# Reading a nanobody interface on a HigA antitoxin

The target is a HigA-family addiction module antidote protein from an Acidobacteriota bacterium, or possibly one domain of it. The site is largely helical, with acidic side chains beside a hydrophobic patch.

Target sequence: MARLKPIHPGEILREEFMVPLHLNANKLALALHVPAPSIYEIVKEERGISAEMALRLGYVFGTTPDFWLNLQSEFDLRVVRNQKEAKVKNQVRPLEVHG

Starting nanobody: QVQLVESGGGLVQAGGSLRLSCAVSGRTFNTVAMGWFRQAPGKEREFVATIFSKTGYLLYADSVKGRFTISRDTAKNMVFLQMNSLKIEDTALYYCAVKRFGPEPGEELIRLQDYWGQGTQVTVSS

Residues are numbered sequentially along each chain, without an antibody numbering scheme. Each mutant is built from the best design so far, the incumbent, and compared with it. All structures and outcomes here are computed, and none has been tested experimentally.

## 1. Position 57

Binder Tyr57, in CDR2, rests against target Ile7 and hydrogen-bonds to target Arg78. What happens with proline in place of Tyr57?

Result: The modelled interaction gets weaker, and the mutant cannot be placed reliably. Proline lacks tyrosine's reach and hydroxyl and constrains the backbone, any of which could matter.

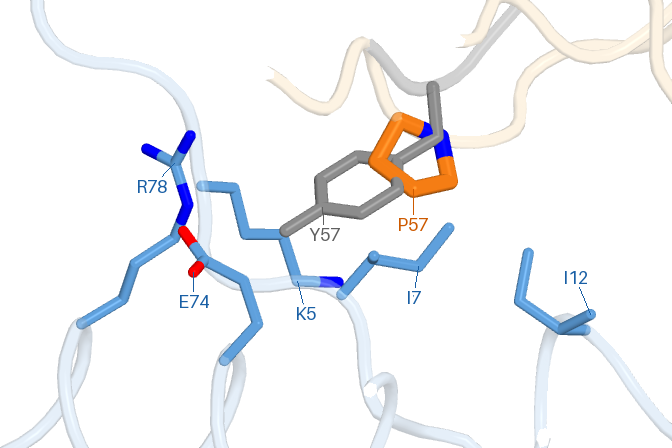
Proline (orange) in place of Tyr57 (gray), laid onto the incumbent's pose, with target residues including Ile7 and Arg78 in blue. These views use one predicted model apiece and draw its polar contacts as dashes; some don't hold up in repeat predictions, and the text doesn't count them.

## 2. Positions 55 and 101

In CDR2, Thr55 touches target Glu11 and Glu15 and hydrogen-bonds to Glu16. In CDR3, Phe101 lies against target Phe17, Leu21 and Phe61. How does the binder fare with serine in place of Thr55 and methionine in place of Phe101?

Result: The pair is predicted to destabilize the complex greatly, leaving no dependable pose. Losing either the methyl group or the aromatic ring could loosen the fit.

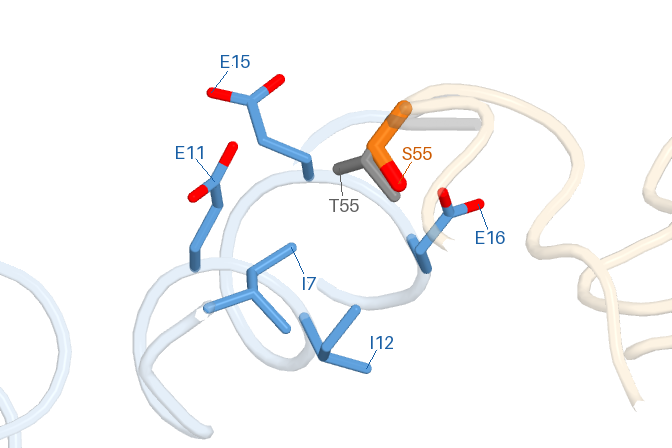
Serine in place of Thr55, laid onto the incumbent's pose, near target Glu11, Glu15 and Glu16.

## 3. Positions 57 and 110

Tyr57 meets target Ile7 and Arg78, while CDR3's Ile110 only grazes target Leu21. What follows from aspartate in place of Tyr57 and phenylalanine in place of Ile110?

Result: The modelled interaction gets much weaker, and the binder's placement is uncertain. A short, charged aspartate seems ill suited to target Ile7, though the bulkier Phe110 may contribute.

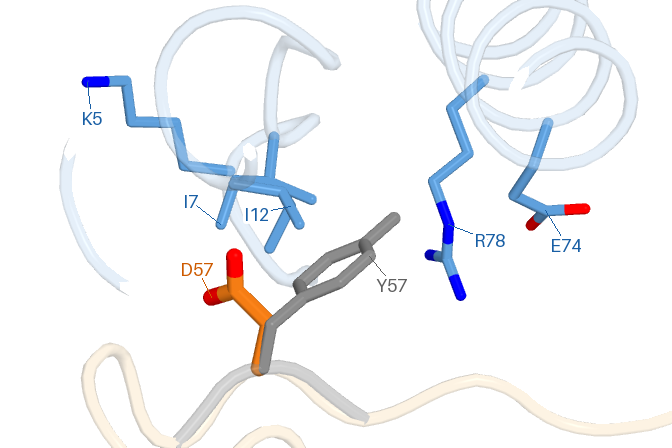
Aspartate in place of Tyr57, laid onto the incumbent's pose, near target Ile7, Ile12 and Arg78.

## 4. Positions 55 and 111

Thr55 sits among the target's glutamates, whereas Arg111 in CDR3 has no lasting target contact. What about serine in place of Thr55 with lysine in place of Arg111?

Result: This mutant is predicted to destabilize the complex and has no trustworthy pose. Serine is common to this mutant and mutant 2, which casts suspicion on it without isolating it.

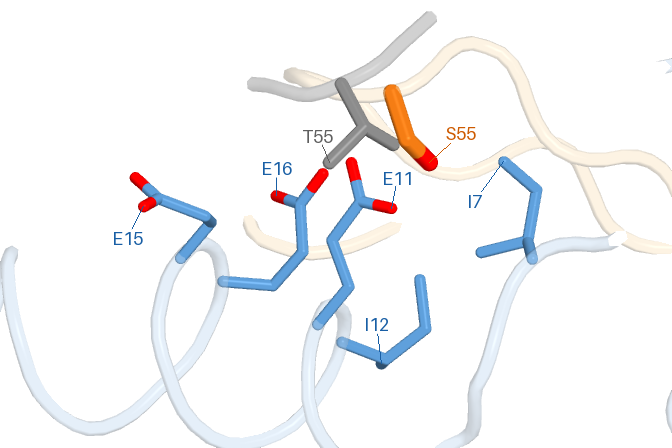
Serine in place of Thr55, near target Glu11, Glu15 and Glu16.

## 5. Positions 52 and 57

CDR2's Phe52 nestles among target Ile12, Glu16, Phe67 and Leu71, and Tyr57 adjoins target Ile7. What is the effect of leucine in place of Phe52 and alanine in place of Tyr57?

Result: The modelled interaction gets weaker, with no clear binding geometry. Removing both rings probably leaves hydrophobic surface uncovered, but their shares cannot be separated.

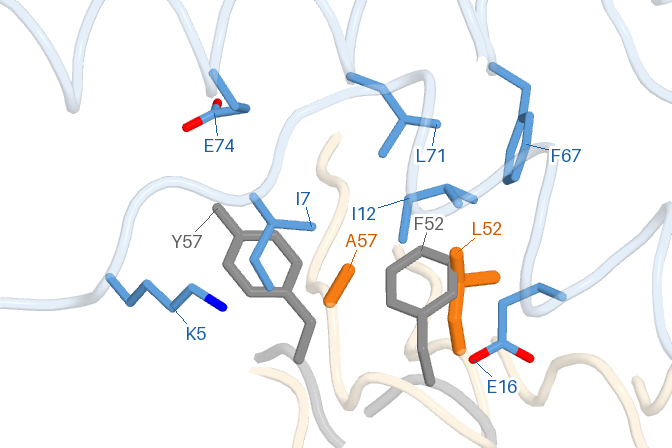
Leucine in place of Phe52 and alanine in place of Tyr57, near target Ile7, Ile12, Phe67 and Leu71.

## 6. Positions 59 and 112

Leu59 in CDR2 leans on target Glu74. Leu112 in CDR3 touches target Phe17 and Thr63 and shares a backbone hydrogen bond with Phe61. How do glycine in place of Leu59 and isoleucine in place of Leu112 compare?

Result: Together they are predicted to destabilize the complex, and the pose is unresolved. Glycine gives up a side chain and adds flexibility, a plausible cost, although isoleucine may also fit differently.

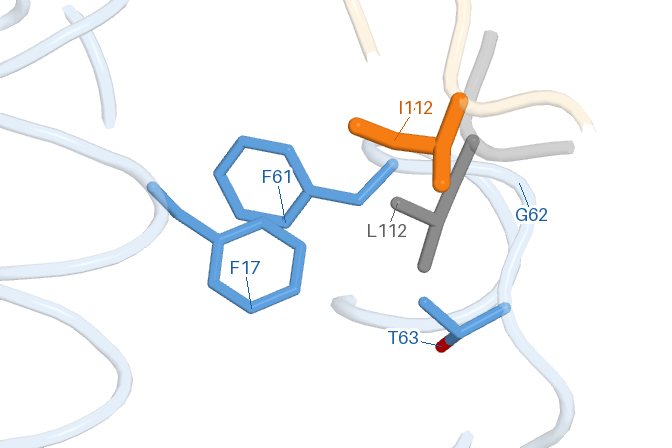
Isoleucine in place of Leu112, near target Phe17, Phe61 and Thr63.

## 7. Position 54

CDR2's Lys54 lies along target Glu15 and Glu16, with a backbone hydrogen bond to Glu16. What happens with arginine in place of Lys54?

Result: The modelled interaction gets stronger, and this mutant becomes the incumbent. Arg54 keeps those contacts, reaches target Pro20 and hydrogen-bonds to the backbone of Glu15. Its broad guanidinium group likely offers more bonding options while retaining a positive charge beside the glutamates.

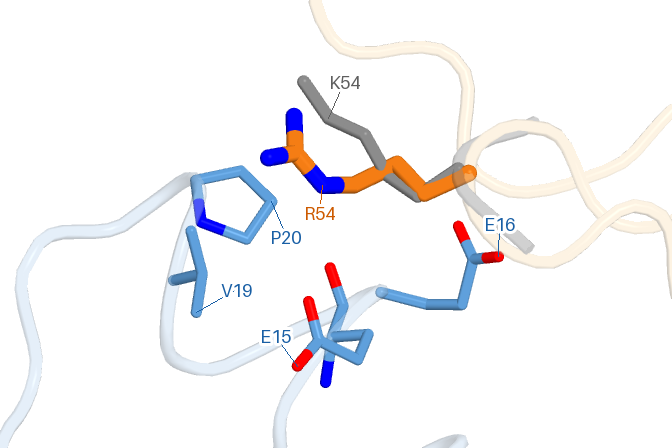
Arginine in place of Lys54, near target Glu15, Glu16 and Pro20.

## 8. Position 32

Val32, in CDR1, sits against target Phe17. What does alanine in place of Val32 do?

Result: It is predicted to destabilize the complex. Ala32 loses Phe17 and merely brushes Glu16, and the binder shifts. Binder Leu59, Lys99 and Phe101 find new contacts, but Phe52 leaves target Leu71 and Leu112 loses its backbone bond to target Phe61. Valine's bulk appears to keep the binder seated.

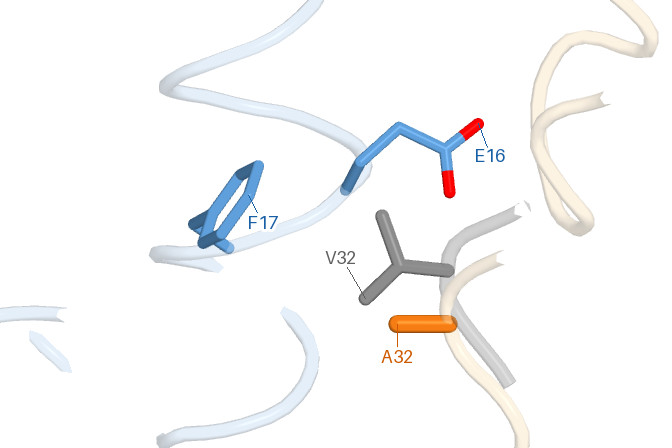
Alanine in place of Val32, near target Glu16 and Phe17.

## 9. Positions 54 and 57

In the incumbent, Arg54 engages target Glu15, Glu16 and Pro20, and Tyr57 touches target Ile7 and Ile12. What comes of valine in place of Arg54 and leucine in place of Tyr57?

Result: The modelled interaction gets far weaker, and no credible pose emerges. Valine sacrifices charge and reach, and leucine an aromatic face; either loss could be responsible.

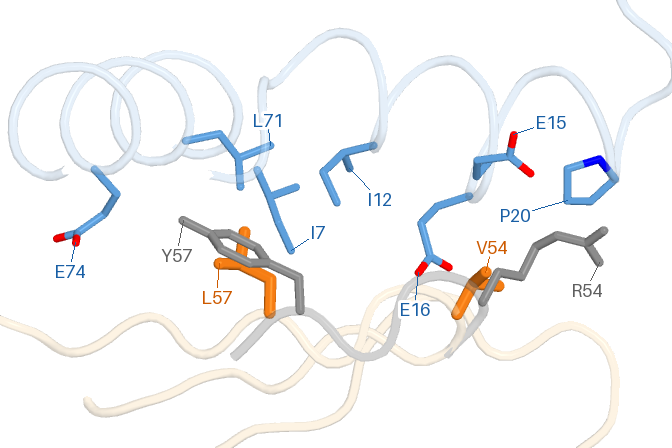
Valine in place of Arg54 and leucine in place of Tyr57, near target Ile7, Ile12, Glu15 and Glu16.

## 10. Positions 57 and 112

Tyr57 covers target Ile7 and Ile12, while Leu112 meets target Phe17, Thr63 and the backbone of Phe61. What about phenylalanine in place of Tyr57 and valine in place of Leu112?

Result: The pair is predicted to stabilize the complex, and both mutations enter the incumbent. Phe57 keeps both isoleucines and adds target Leu71. Val112 retains the backbone bond and settles against Phe61, giving up Phe17 and Thr63. A ring without a hydroxyl may suit this hydrophobic spot, but neither mutation is tested alone.

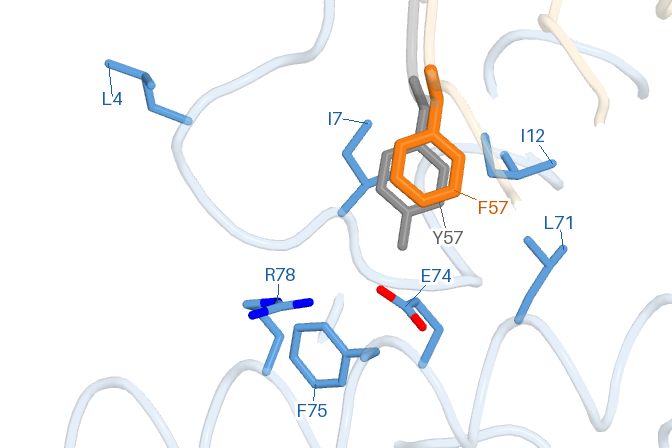
Phenylalanine in place of Tyr57, near target Ile7, Ile12 and Leu71.

## 11. Positions 108 and 109

Neither Glu108 nor Leu109, both in CDR3, consistently touches the target. What happens with proline in place of Glu108 and isoleucine in place of Leu109?

Result: The modelled interaction is essentially unchanged, so the incumbent stays. The new residues also remain clear of the target, which probably explains the tolerance.

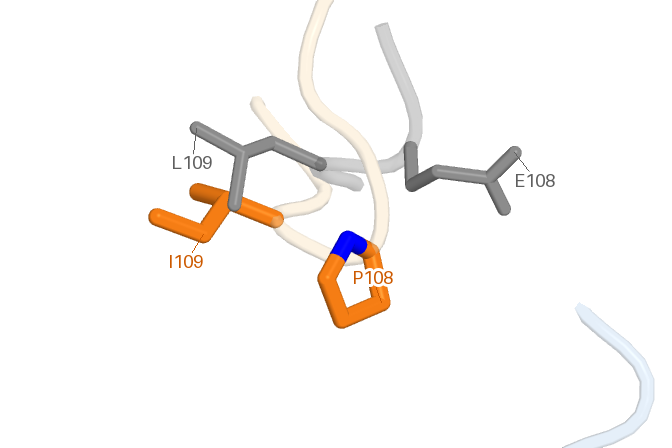
Proline in place of Glu108 and isoleucine in place of Leu109, with no target residue close enough to draw.

## 12. Position 55

Thr55 now contacts target Glu11, Ile12, Glu15 and Glu16, hydrogen-bonding to the last. What does serine in place of Thr55 do alone?

Result: It is predicted to destabilize the complex severely, and the pose becomes unreliable. Serine keeps a hydroxyl, so threonine's methyl group seems important, perhaps filling space and orienting that hydroxyl. This fits mutants 2 and 4 as well.

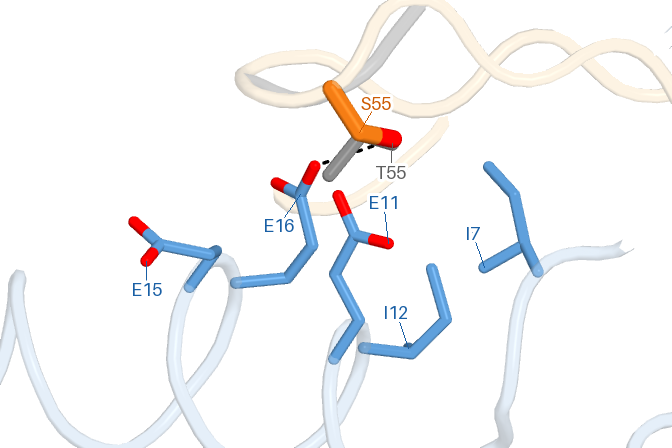
Serine in place of Thr55, near target Glu11, Ile12, Glu15 and Glu16.

## 13. Position 111

Arg111 makes only glancing contact with target Phe61. How does lysine in place of Arg111 fare?

Result: The modelled interaction gets weaker. Lys111 skims target Phe61 and Gly62 and carries the same charge, so the contacts offer no clear explanation.

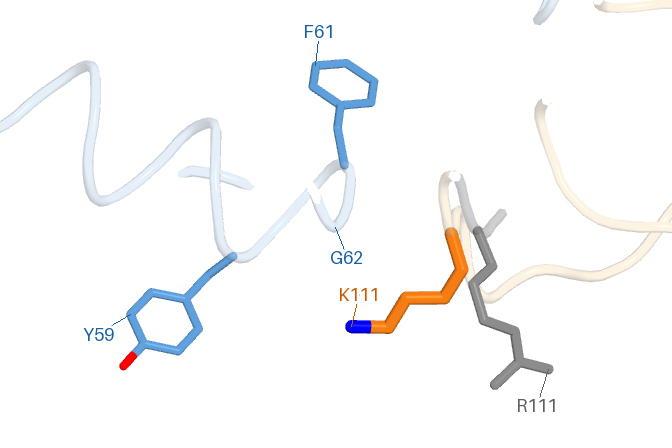
Lysine in place of Arg111, near target Tyr59, Phe61 and Gly62.

## 14. Positions 109 and 111

Leu109 stands clear of the target, and Arg111 brushes target Phe61. What follows from isoleucine in place of Leu109 with lysine in place of Arg111?

Result: The combination is predicted to destabilize the complex. Neither new residue holds a contact, although binder Phe101 gains target Glu16. Given mutants 11 and 13, lysine is the likelier cause.

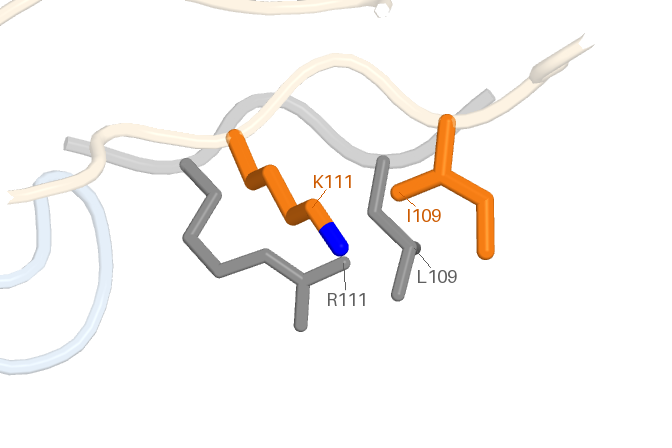
Isoleucine in place of Leu109 and lysine in place of Arg111, with no target residue close enough to draw.

## 15. Position 58

CDR2's Leu58 touches Ala2, near the target's N-terminus. What is the effect of threonine in place of Leu58?

Result: The modelled interaction gets weaker. Thr58 has no persistent target contact, and the salt bridge from framework Lys65 to target Glu74 disappears. Leucine may help position this stretch of the binder.

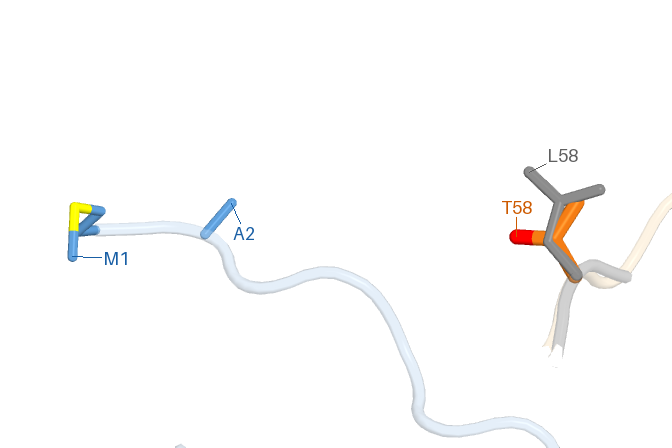
Threonine in place of Leu58, near target Met1 and Ala2.

## 16. Positions 54 and 107

Arg54 spans target Glu15, Glu16 and Pro20, while CDR3's Glu107 has no regular partner on the target. What about isoleucine in place of Arg54 and aspartate in place of Glu107?

Result: These mutations are predicted to destabilize the complex. Ile54 keeps Glu16 and Pro20 but loses Glu15, and binder Phe101 gains Glu16. Asp107 stays off the target, so arginine's missing charge and hydrogen bond are the more plausible cause.

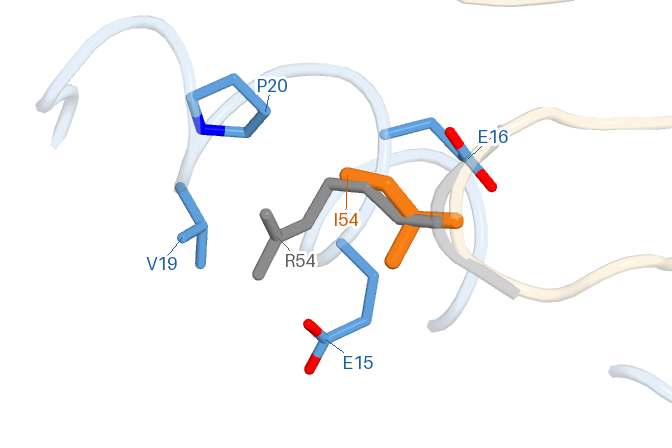
Isoleucine in place of Arg54, near target Glu15, Glu16 and Pro20.

## 17. Position 54

Arg54 reaches target Pro20 and hydrogen-bonds to Glu15 and Glu16. What happens with glutamine in place of Arg54?

Result: The modelled interaction gets much weaker. Gln54 still lies along both glutamates and keeps the backbone bond to Glu16, but loses Pro20 and the bond to Glu15. Polarity alone seems insufficient, and the variants here point toward a long, positively charged side chain.

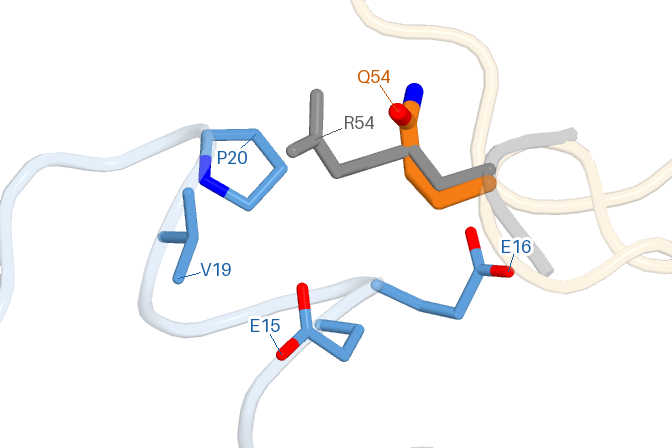
Glutamine in place of Arg54, near target Glu15, Glu16 and Pro20.

## 18. Positions 107 and 110

Glu107 makes no sustained target contact, and Ile110 now rests on target Leu21. How does the binder fare with alanine in place of Glu107 and proline in place of Ile110?

Result: The pair is predicted to stabilize the complex and is carried forward. Ala107 stays off the target, and Pro110 keeps Leu21. Nearby, binder Leu109 gains target Leu23 and Val60, and Arg111 hydrogen-bonds to the backbone of target Tyr59. Proline may shape the loop to present these neighbors, though removing glutamate's charge could also help.

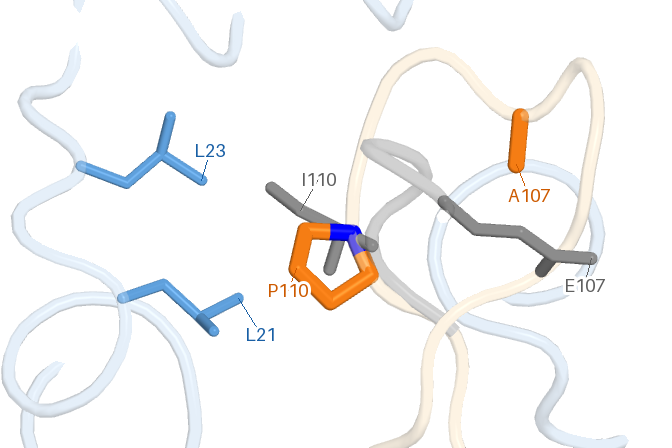
Alanine in place of Glu107 and proline in place of Ile110, near target Leu21 and Leu23.

## The best design

Mutant 18 is the best overall, carrying Arg54, Phe57, Ala107, Pro110 and Val112. Its modelled interaction is far stronger than the starting nanobody's, and its interface is predicted with confidence.

Final sequence: QVQLVESGGGLVQAGGSLRLSCAVSGRTFNTVAMGWFRQAPGKEREFVATIFSRTGFLLYADSVKGRFTISRDTAKNMVFLQMNSLKIEDTALYYCAVKRFGPEPGAELPRVQDYWGQGTQVTVSS

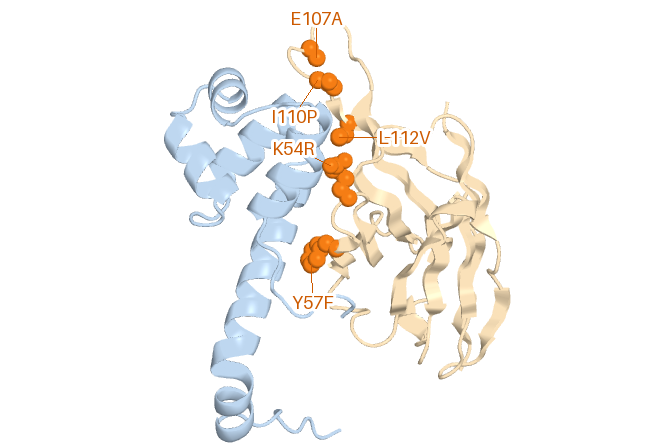
The whole final complex, with the target pale blue, the binder pale orange and side chains that differ from the start as orange spheres.

## What this target wants

Beside target Glu15 and Glu16, the predictions favor arginine at binder position 54 and threonine at 55. They disfavor neutral replacements for the arginine and even the small step from threonine to serine.

On the hydrophobic patch, they favor Val32 against target Phe17 and an aromatic ring at 57 against Ile7 and Ile12. Phe52 and Phe101 also cover this patch, and mutants replacing them fare worse, though neither is changed alone. Avoid shrinking these residues, and keep Leu58, which may support the salt bridge from binder Lys65 to target Glu74.

In CDR3, the predictions favor a loop that lays Leu109 and Pro110 against target Leu23, Val60 and Leu21, while Arg111 and Val112 hydrogen-bond to the backbone of target Tyr59 and Phe61. Positions 107 and 108 appear to have room for change, but lysine is a poorer choice than arginine at 111.